# Fitting an antibody to a strand of the ribonuclease P protein

An exposed strand asks two things of a binder: hydrogen-bond partners for its backbone, and side chains that suit its mixture of greasy and polar residues. Here the strand lay beside a helix on the bacterial ribonuclease P protein component, and the binder was an antibody Fv.

Target sequence: MDNDLYLKISSSTKQTFNHANKLIQKNLRVLYMDNGLSHSRIAIQISKKAVKLAVTRNRIRRTIRESFRSILTELPPYDMLVLITSKISSEKHEISDILMQEWILSIKSLQQYQS

Starting Fv: VH: EVQLVESGGGLVQPGRSLRLSCAASGFKFRRYTMHWVRQAPGKGLEWVSGIDGRGTFTGYADSVKGRFIISRDNAKNSLHLQMNSLRVEDTALYYCAKDRVRVIILGGFYLPFTLGVWGQGTTVTVSS VL: QSVLTQPPSVSGAPGQRVTISCTGSSSNFDDDNDVHWYQQLPGTAPKLLIYDNNNRPSGVPDRFSGSKSGTSASLAITGLQAEDEADYYCQSLDADNDLNVFGGGTRLTVL

Predicted structure:
């Protein structure tokens, strides 16, 4: 079941998301589309340009994945790609908090704008 | 079928105003960012203005900022462009265009868009 | 302020390959700025031809392709046909001004 929640990023997965709807924040984007399944799935792409340290990128991925699991039953079944790929101008110690706030607001918006 | 039909063009004198409309059908209008793009006779395409689905985020080209006001009426499925203080260089064919996908903007800058469906345009001529 | 630069015209013989360039600056053409292409046949409204650098909408033949590298994007047309004679525009974000801009357009002539 948990393995069904996470998409692997490949050329075919990225090509599928080129048709997806977009939700845009200052420092992250969420590409999303109906998947025809019984549950949502997620992939997270964080570039070195956006978040330099690998340990920080892994912590952000884990935190977003935990948040996703906690709201899984509250979303329509979407395939989602979270993109954190642009340089972030904030202080390094603030980056994780900024990204989590933007993620939470993104999820709330997707819950309100269903189907 | 998605359709966009522009109207309200005409001949006006410099300094006057004109209001363009775009009637939209065949899609859930309130979900999509909408745009105006113009093309002067014999010239290229120029993005003029855009507005998000809720009407809370708007953008304008520098050439029209402060003179043009984009708006939408989601109850009537219509997009509008109020053009004030018109100049000769505003003479163009004005297109209404729909973003290809739904875009929700919650923060940051006005991001790039793709104009998936275009109307046929309405002609504005500004001449003394 | 940045402008997307396209050659004013290109030409090719039927069956040949042509490319149309679209050149910006590093502030326009970073990893987050996608390039889109529009075809405008004579006397008609523009039509989306390529989006997000290299994707074709349904109904666009696979002889049209796009790419982006550095400060340049390219539209390639292989197997050139008479009906490809049109004006072609690139579009992207001008990140310096947070404005969407079109290139100046390229007239393709099929010889």
């Amino acid at each position: 079941m948990d393995n069904d929640l996470y998409l692997k990023i490949s050329s075919s997965t990225k090509q599928t998301f080129n048709h997806a709807n977009k939700l845009i924040q200052k420092n992250l984007r969420v590409l999303y589309m109906d998947n025809g399944l019984s549950h949502s799935r997620i992939a997270i792409q964080i570039s070195k340009k956006a978040v330099k340290l690998a340990v920080t990128r892994n912590r952000i991925r884990r935190t977003i994945r935990e948040s996703f699991r906690s709201i899984l039953t509250e979303l329509p079944p979407y395939d989602m790609l979270v993109l954190i790929t642009s340089k972030i101008s904030s202080e390094k110690h603030e980056i994780s908090d900024i990204l989590m706030q933007e993620w939470i607001l993104s999820i709330k918006s997707l819950q309100q704008y269903q189907s | 079928e998605v359709q966009l039909v522009e109207s309200g063009g005409g001949l006006v004198q410099p300094g006057r105003s004109l209001r363009l409309s775009c009637a939209a059908s065949g899609f859930k209008f309130r979900r999509y960012t909408m745009h105006w793009v113009r093309q002067a006779p014999g010239k290229g395409l120029e993005w003029v203005s855009g507005i998000d689905g809720r009407g809370t985020f708007t953008g304008y080209a520098d050439s029209v900022k402060g003179r043009f006001i984009i708006s939408r009426d989601n109850a009537k499925n219509s997009l509008h462009l109020q053009m004030n203080s018109l100049r000769v260089e505003d003479t163009a064919l004005y297109y209404c265009a729909k973003d290809r996908v739904r875009v929700i903007i919650l923060g940051g800058f006005y991001l790039p868009f793709t104009l998936g469906v275009w109307g046929q345009g309405t002609t504005v001529t500004v001449s003394s | 302020q940045s402008v997307l630069t396209q050659p004013p015209s290109v030409s090719g013989a039927p069956g040949q390959r042509v490319t149309i360039s679209c050149t910006g600056s590093s502030s326009n053409f970073d990893d987050d700025n996608d390039v889109h292409w529009y075809q405008q046949l004579p006397g008609t409204a523009p039509k989306l031809l390529i989006y997000d650098n290299n994707n074709r909408p349904s109904g666009v033949p696979d002889r049209f392709s796009g790419s982006k590298s550095g400060t340049s994007a390219s539209l390639a047309i292989t197997g050139l046909q008479a009906e490809d004679e049109a004006d072609y525009y690139c579009q992207s974000l001008d990140a310096d001004n947070d404005l969407n801009v079109f290139g100046g357009g390229t007239r393709l002539t099929v010889l």

All structures and binding effects were computed, and would need confirming by experiment. Numbering ran sequentially along each chain, without an antibody numbering scheme.

In the starting model, heavy-chain R102, I104 and L106 of CDR-H3 paired with the backbone of target K22 and I24. The light chain met target N18, H19, K49, T85 and S86. Each mutant was compared with its parent, the best design up to that point.

## 1. Heavy-chain R31K and G108S

Computationally, this mutant bound less favorably than the parent. Heavy-chain R31 had hydrogen-bonded to the target S115 backbone, while heavy-chain G108 had only grazed target K26. The mutant could not be placed reliably, and neither replacement could be singled out.

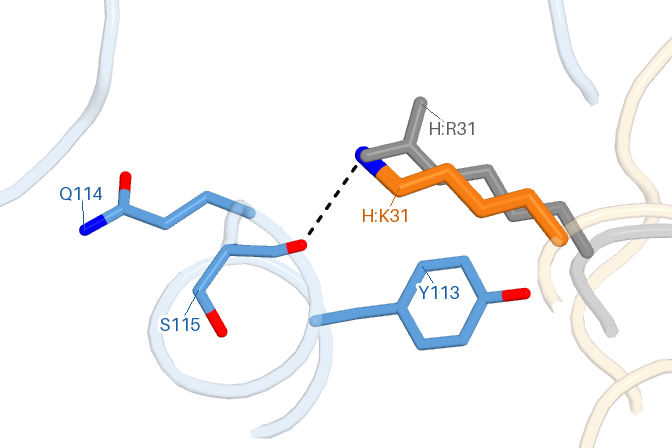
Heavy-chain R31K near target Y113, Q114 and S115, with the old side chain gray, the new one orange and the target blue. Here and below, any dashes link polar atoms that lie close in one sampled model; a bond that most other predictions lack is treated as absent in the text.

## 2. Heavy-chain V101T, R102Y and I104L

With these replacements, binding was expected to fall sharply. Heavy-chain V101 had rested on target A20, while heavy-chain R102 and I104 had paired with the strand and packed against target N21, L23 and Y113. No dependable pose emerged, perhaps because changing this much of the paired segment disturbed its fit.

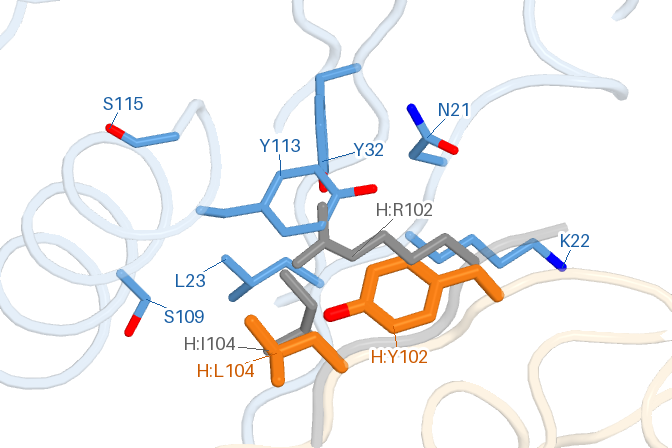
Heavy-chain I104L and R102Y near target N21, K22, L23 and Y113.

## 3. Heavy-chain R102T and I105R

This mutant looked like a far worse binder in the prediction. Heavy-chain R102 had bridged target N21 and Y113, and heavy-chain I105 had brushed target I24. A charge beside that nonpolar side chain may have been costly, but the modelled complex was too uncertain to tell.

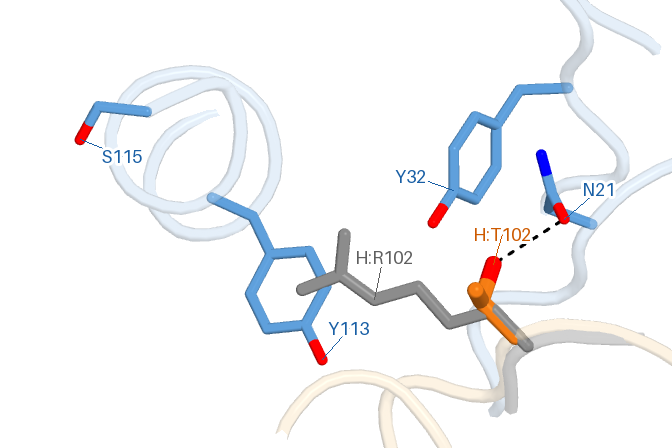
Heavy-chain R102T near target N21, Y32, Y113 and S115.

## 4. Heavy-chain R54Y and R102N, light-chain N55Q

These replacements were predicted to leave the Fv much less able to bind. Both heavy-chain arginines had hydrogen-bonded to target Y113, and light-chain N55 to target N18. Separate parts of the interface changed together, and no trustworthy structure showed which mattered.

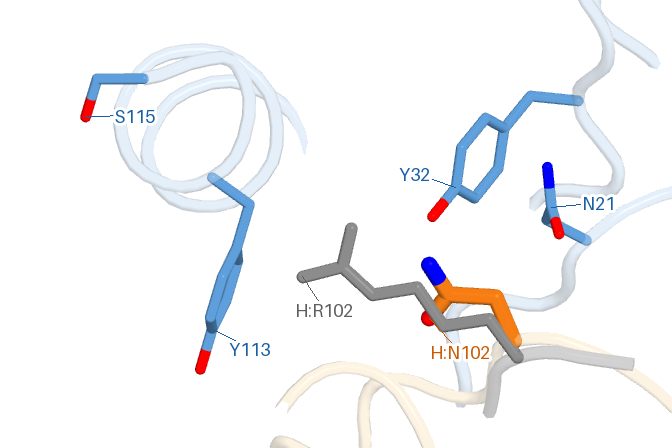
Heavy-chain R102N near target N21, Y32, Y113 and S115.

## 5. Heavy-chain V101L and G108Y, light-chain N55S

In short, binding was predicted to be far worse. The heavy-chain replacements added bulk near target A20 and K26, while light-chain N55S shortened a partner of target N18. Crowding was one possible cause, although the new contacts remained unresolved.

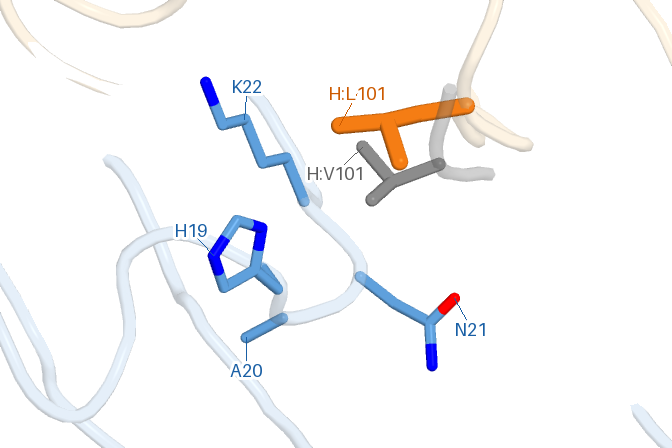
Heavy-chain V101L near target H19, A20, N21 and K22.

## 6. Heavy-chain F109S

Computationally, the Fv carrying F109S bound more favorably, and it became the parent. Neither phenylalanine nor serine at this CDR-H3 position touched the target consistently, so direct contacts did not explain the gain. A small polar residue may have suited the loop's conformation or its exposure to water.

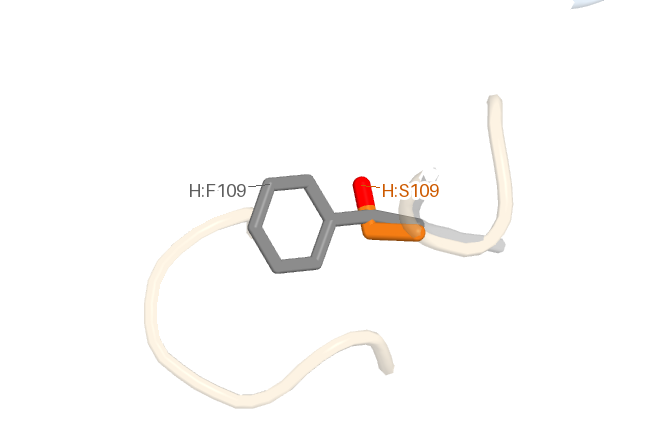
Heavy-chain F109S, with no target residue close enough to draw.

## 7. Heavy-chain R30A

With R30A, binding was expected to stay about level, and the parent was kept. Neither residue at this CDR-H1 position held a lasting target contact, which may be why the charge was dispensable. Heavy-chain V101 gained packing against target N21 without evident benefit.

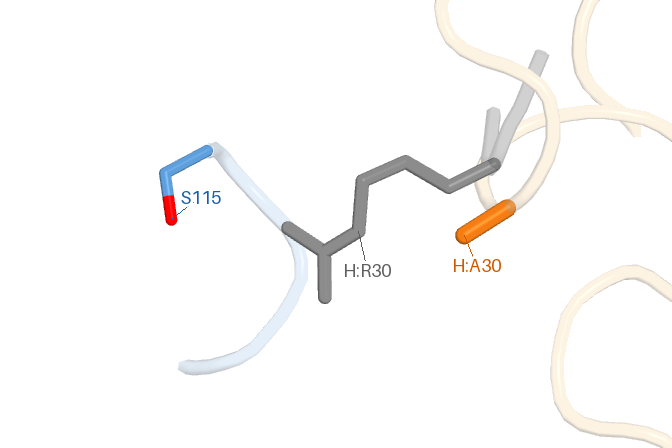
Heavy-chain R30A near target S115.

## 8. Heavy-chain L106I and G107D, light-chain Y51K

As modelled, this mutant looked like a much poorer binder. Heavy-chain L106 had packed against target L23, Q25 and S109, and both it and heavy-chain G107 had bonded to the target I24 backbone. Light-chain Y51, in the framework, had skimmed target N18 and H19. No reliable arrangement was found; possibly the pairing needed glycine's backbone freedom.

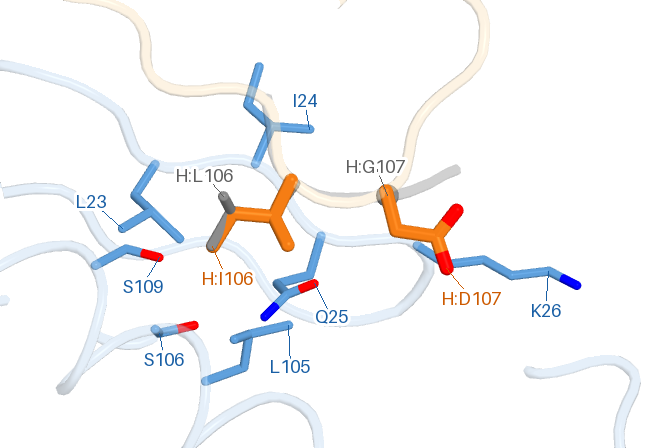
Heavy-chain L106I and G107D near target L23, I24, Q25 and S109.

## 9. Heavy-chain R54F and R102H

This pair was predicted to leave the Fv less able to bind. Heavy-chain F54, in CDR-H2, still lay against target Y113 but could not supply the arginine's hydrogen bond. Heavy-chain H102 kept the strand pairing and traded a bond to the target Y113 backbone for packing against that residue. Heavy-chain I104 also lost contact with target Y32, suggesting that the two rings together fitted this region less well.

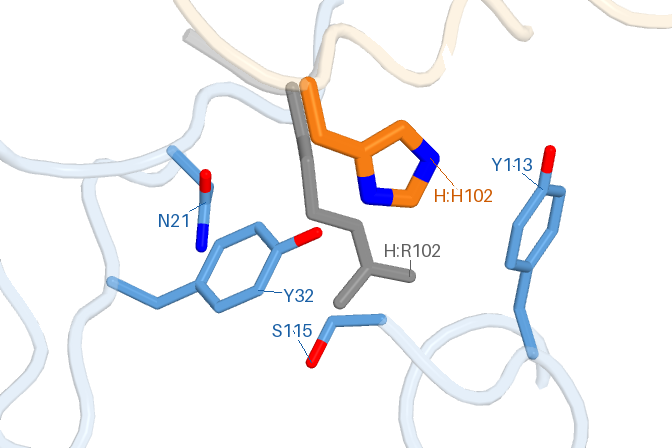
Heavy-chain R102H near target N21, Y32, Y113 and S115.

## 10. Heavy-chain V101T and G107S, light-chain D31A

In brief, much weaker binding was expected. Heavy-chain V101 had packed against target A20 and K22, and heavy-chain G107 had paired with target I24; light-chain D31 had no stable partner. The mutant's placement was uncertain, but both heavy-chain positions had featured in earlier large losses, hinting that they were sensitive.

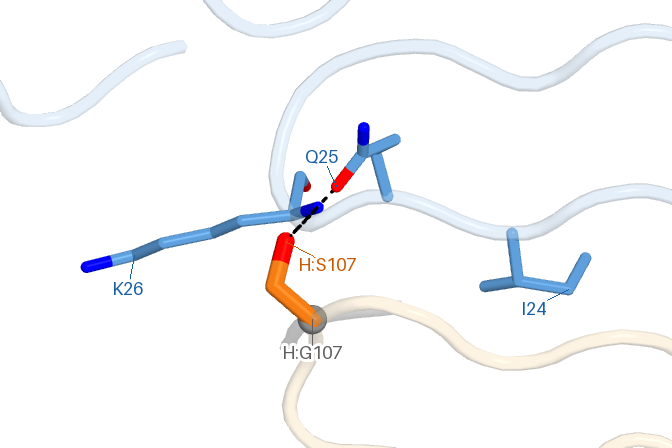
Heavy-chain G107S near target I24, Q25 and K26.

## 11. Heavy-chain I104W

Computationally, the I104W mutant bound less favorably than the parent. Tryptophan preserved the backbone pairing and the packing against target L23 and Y113, but exchanged target Y32 for S109. Heavy-chain V101 lost target A20, and heavy-chain R102 lost its backbone hydrogen bond to target N21. New contacts from heavy-chain R100 and R102 to target H19 and Y113 apparently did not compensate. The large ring probably shifted the loop's fit.

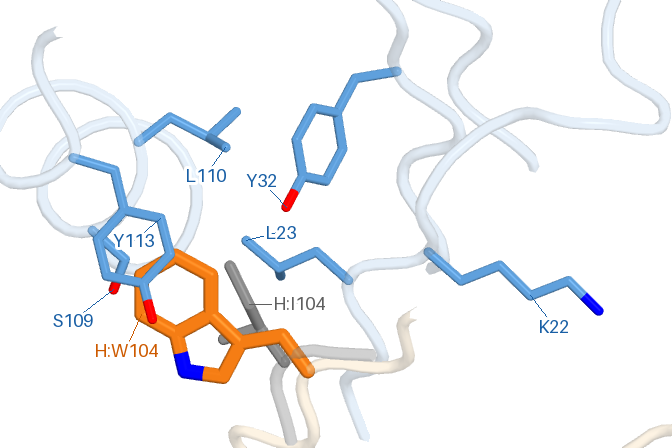
Heavy-chain I104W near target L23, Y32, S109 and Y113.

## 12. Heavy-chain R102I and L111Y

With these replacements, binding was expected to increase, and both were carried forward. Heavy-chain I102 kept the contacts with target N21 and K22, giving up the bond to the target Y113 backbone. Heavy-chain Y111 packed against target I24, which the parent's leucine had not steadily reached, while heavy-chain V103 lost that contact. Arginine therefore seemed unnecessary for pairing, although the gain could not be assigned to either replacement alone.

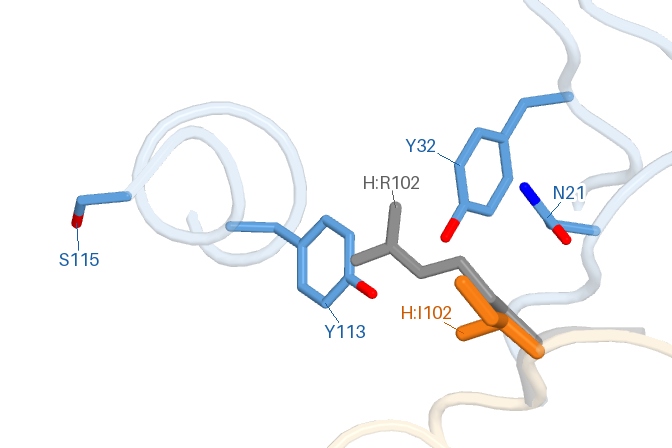
Heavy-chain R102I near target N21, Y32, Y113 and S115.

## 13. Heavy-chain L106V and Y110R, light-chain N55V

This mutant looked like a better binder in the prediction and became the parent. Heavy-chain V106 retained the backbone pairing and packing against target L23 and Q25, but no longer reached target S109. Heavy-chain R110 grazed target I24, whereas the tyrosine had made no persistent contact. Light-chain V55 stayed against target N18 without the former hydrogen bond, and the salt bridge from light-chain D30 to target K49 disappeared. These changes, mostly losses, left the improvement unexplained.

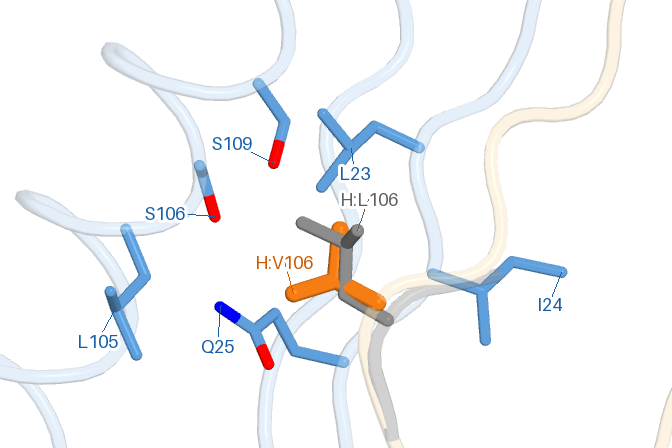
Heavy-chain L106V near target L23, I24, Q25 and S109.

## 14. Heavy-chain T33F and I105L, light-chain N54S

These replacements were predicted to leave the Fv better able to bind, and all were kept. Heavy-chain L105 settled against target I24, which isoleucine had only brushed, and light-chain D30 regained its salt bridge to target K49. The other two positions had no consistent target contact before or after. Leucine's different branching may have improved the nonpolar fit, but it was not tested alone.

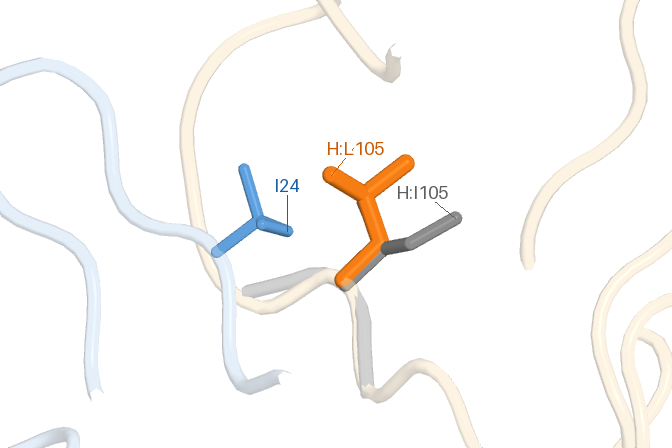
Heavy-chain I105L near target I24.

## The resulting design

Mutant 14 was the best overall, with a confidently modelled interface and far better predicted binding than the start. It carried heavy-chain T33F, R102I, I105L, L106V, F109S, Y110R and L111Y, with light-chain N54S and N55V.

Final Fv: VH: EVQLVESGGGLVQPGRSLRLSCAASGFKFRRYFMHWVRQAPGKGLEWVSGIDGRGTFTGYADSVKGRFIISRDNAKNSLHLQMNSLRVEDTALYYCAKDRVIVILVGGSRYPFTLGVWGQGTTVTVSS VL: QSVLTQPPSVSGAPGQRVTISCTGSSSNFDDDNDVHWYQQLPGTAPKLLIYDNSVRPSGVPDRFSGSKSGTSASLAITGLQAEDEADYYCQSLDADNDLNVFGGGTRLTVL

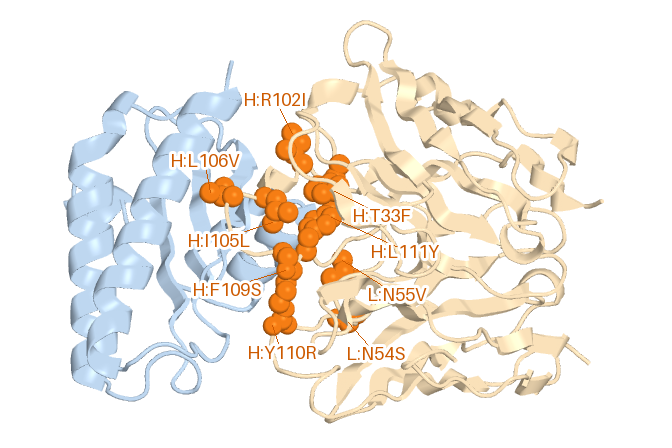
The final complex, with the target pale blue, the binder pale orange and side chains that differ from the start as orange spheres.

## What this target wanted

The predictions favored a CDR-H3 paired with the backbone of target K22 and I24 through heavy-chain positions 102, 104, 106 and 107, and lined with modestly sized aliphatic side chains. Heavy-chain V101 and I102 covered target A20 to K22, and heavy-chain I104 fitted against target L23, Y32 and Y113. Heavy-chain L105 met target I24, and heavy-chain V106 met target L23 and Q25.

Around this core, the favored design placed heavy-chain R54 against target Y113, and light-chain Y51 and V55 against target N18. Acidic light-chain D30 paired with target K49, while light-chain D32 hydrogen-bonded to target T85 and S86. Away from the contacts, serine was preferred to phenylalanine at heavy-chain 109.

The predictions argued most directly against tryptophan at heavy-chain 104. With less certainty, since the evidence came from combined replacements, they also favored leaving heavy-chain V101 and G107 intact and keeping charge out of heavy-chain 105.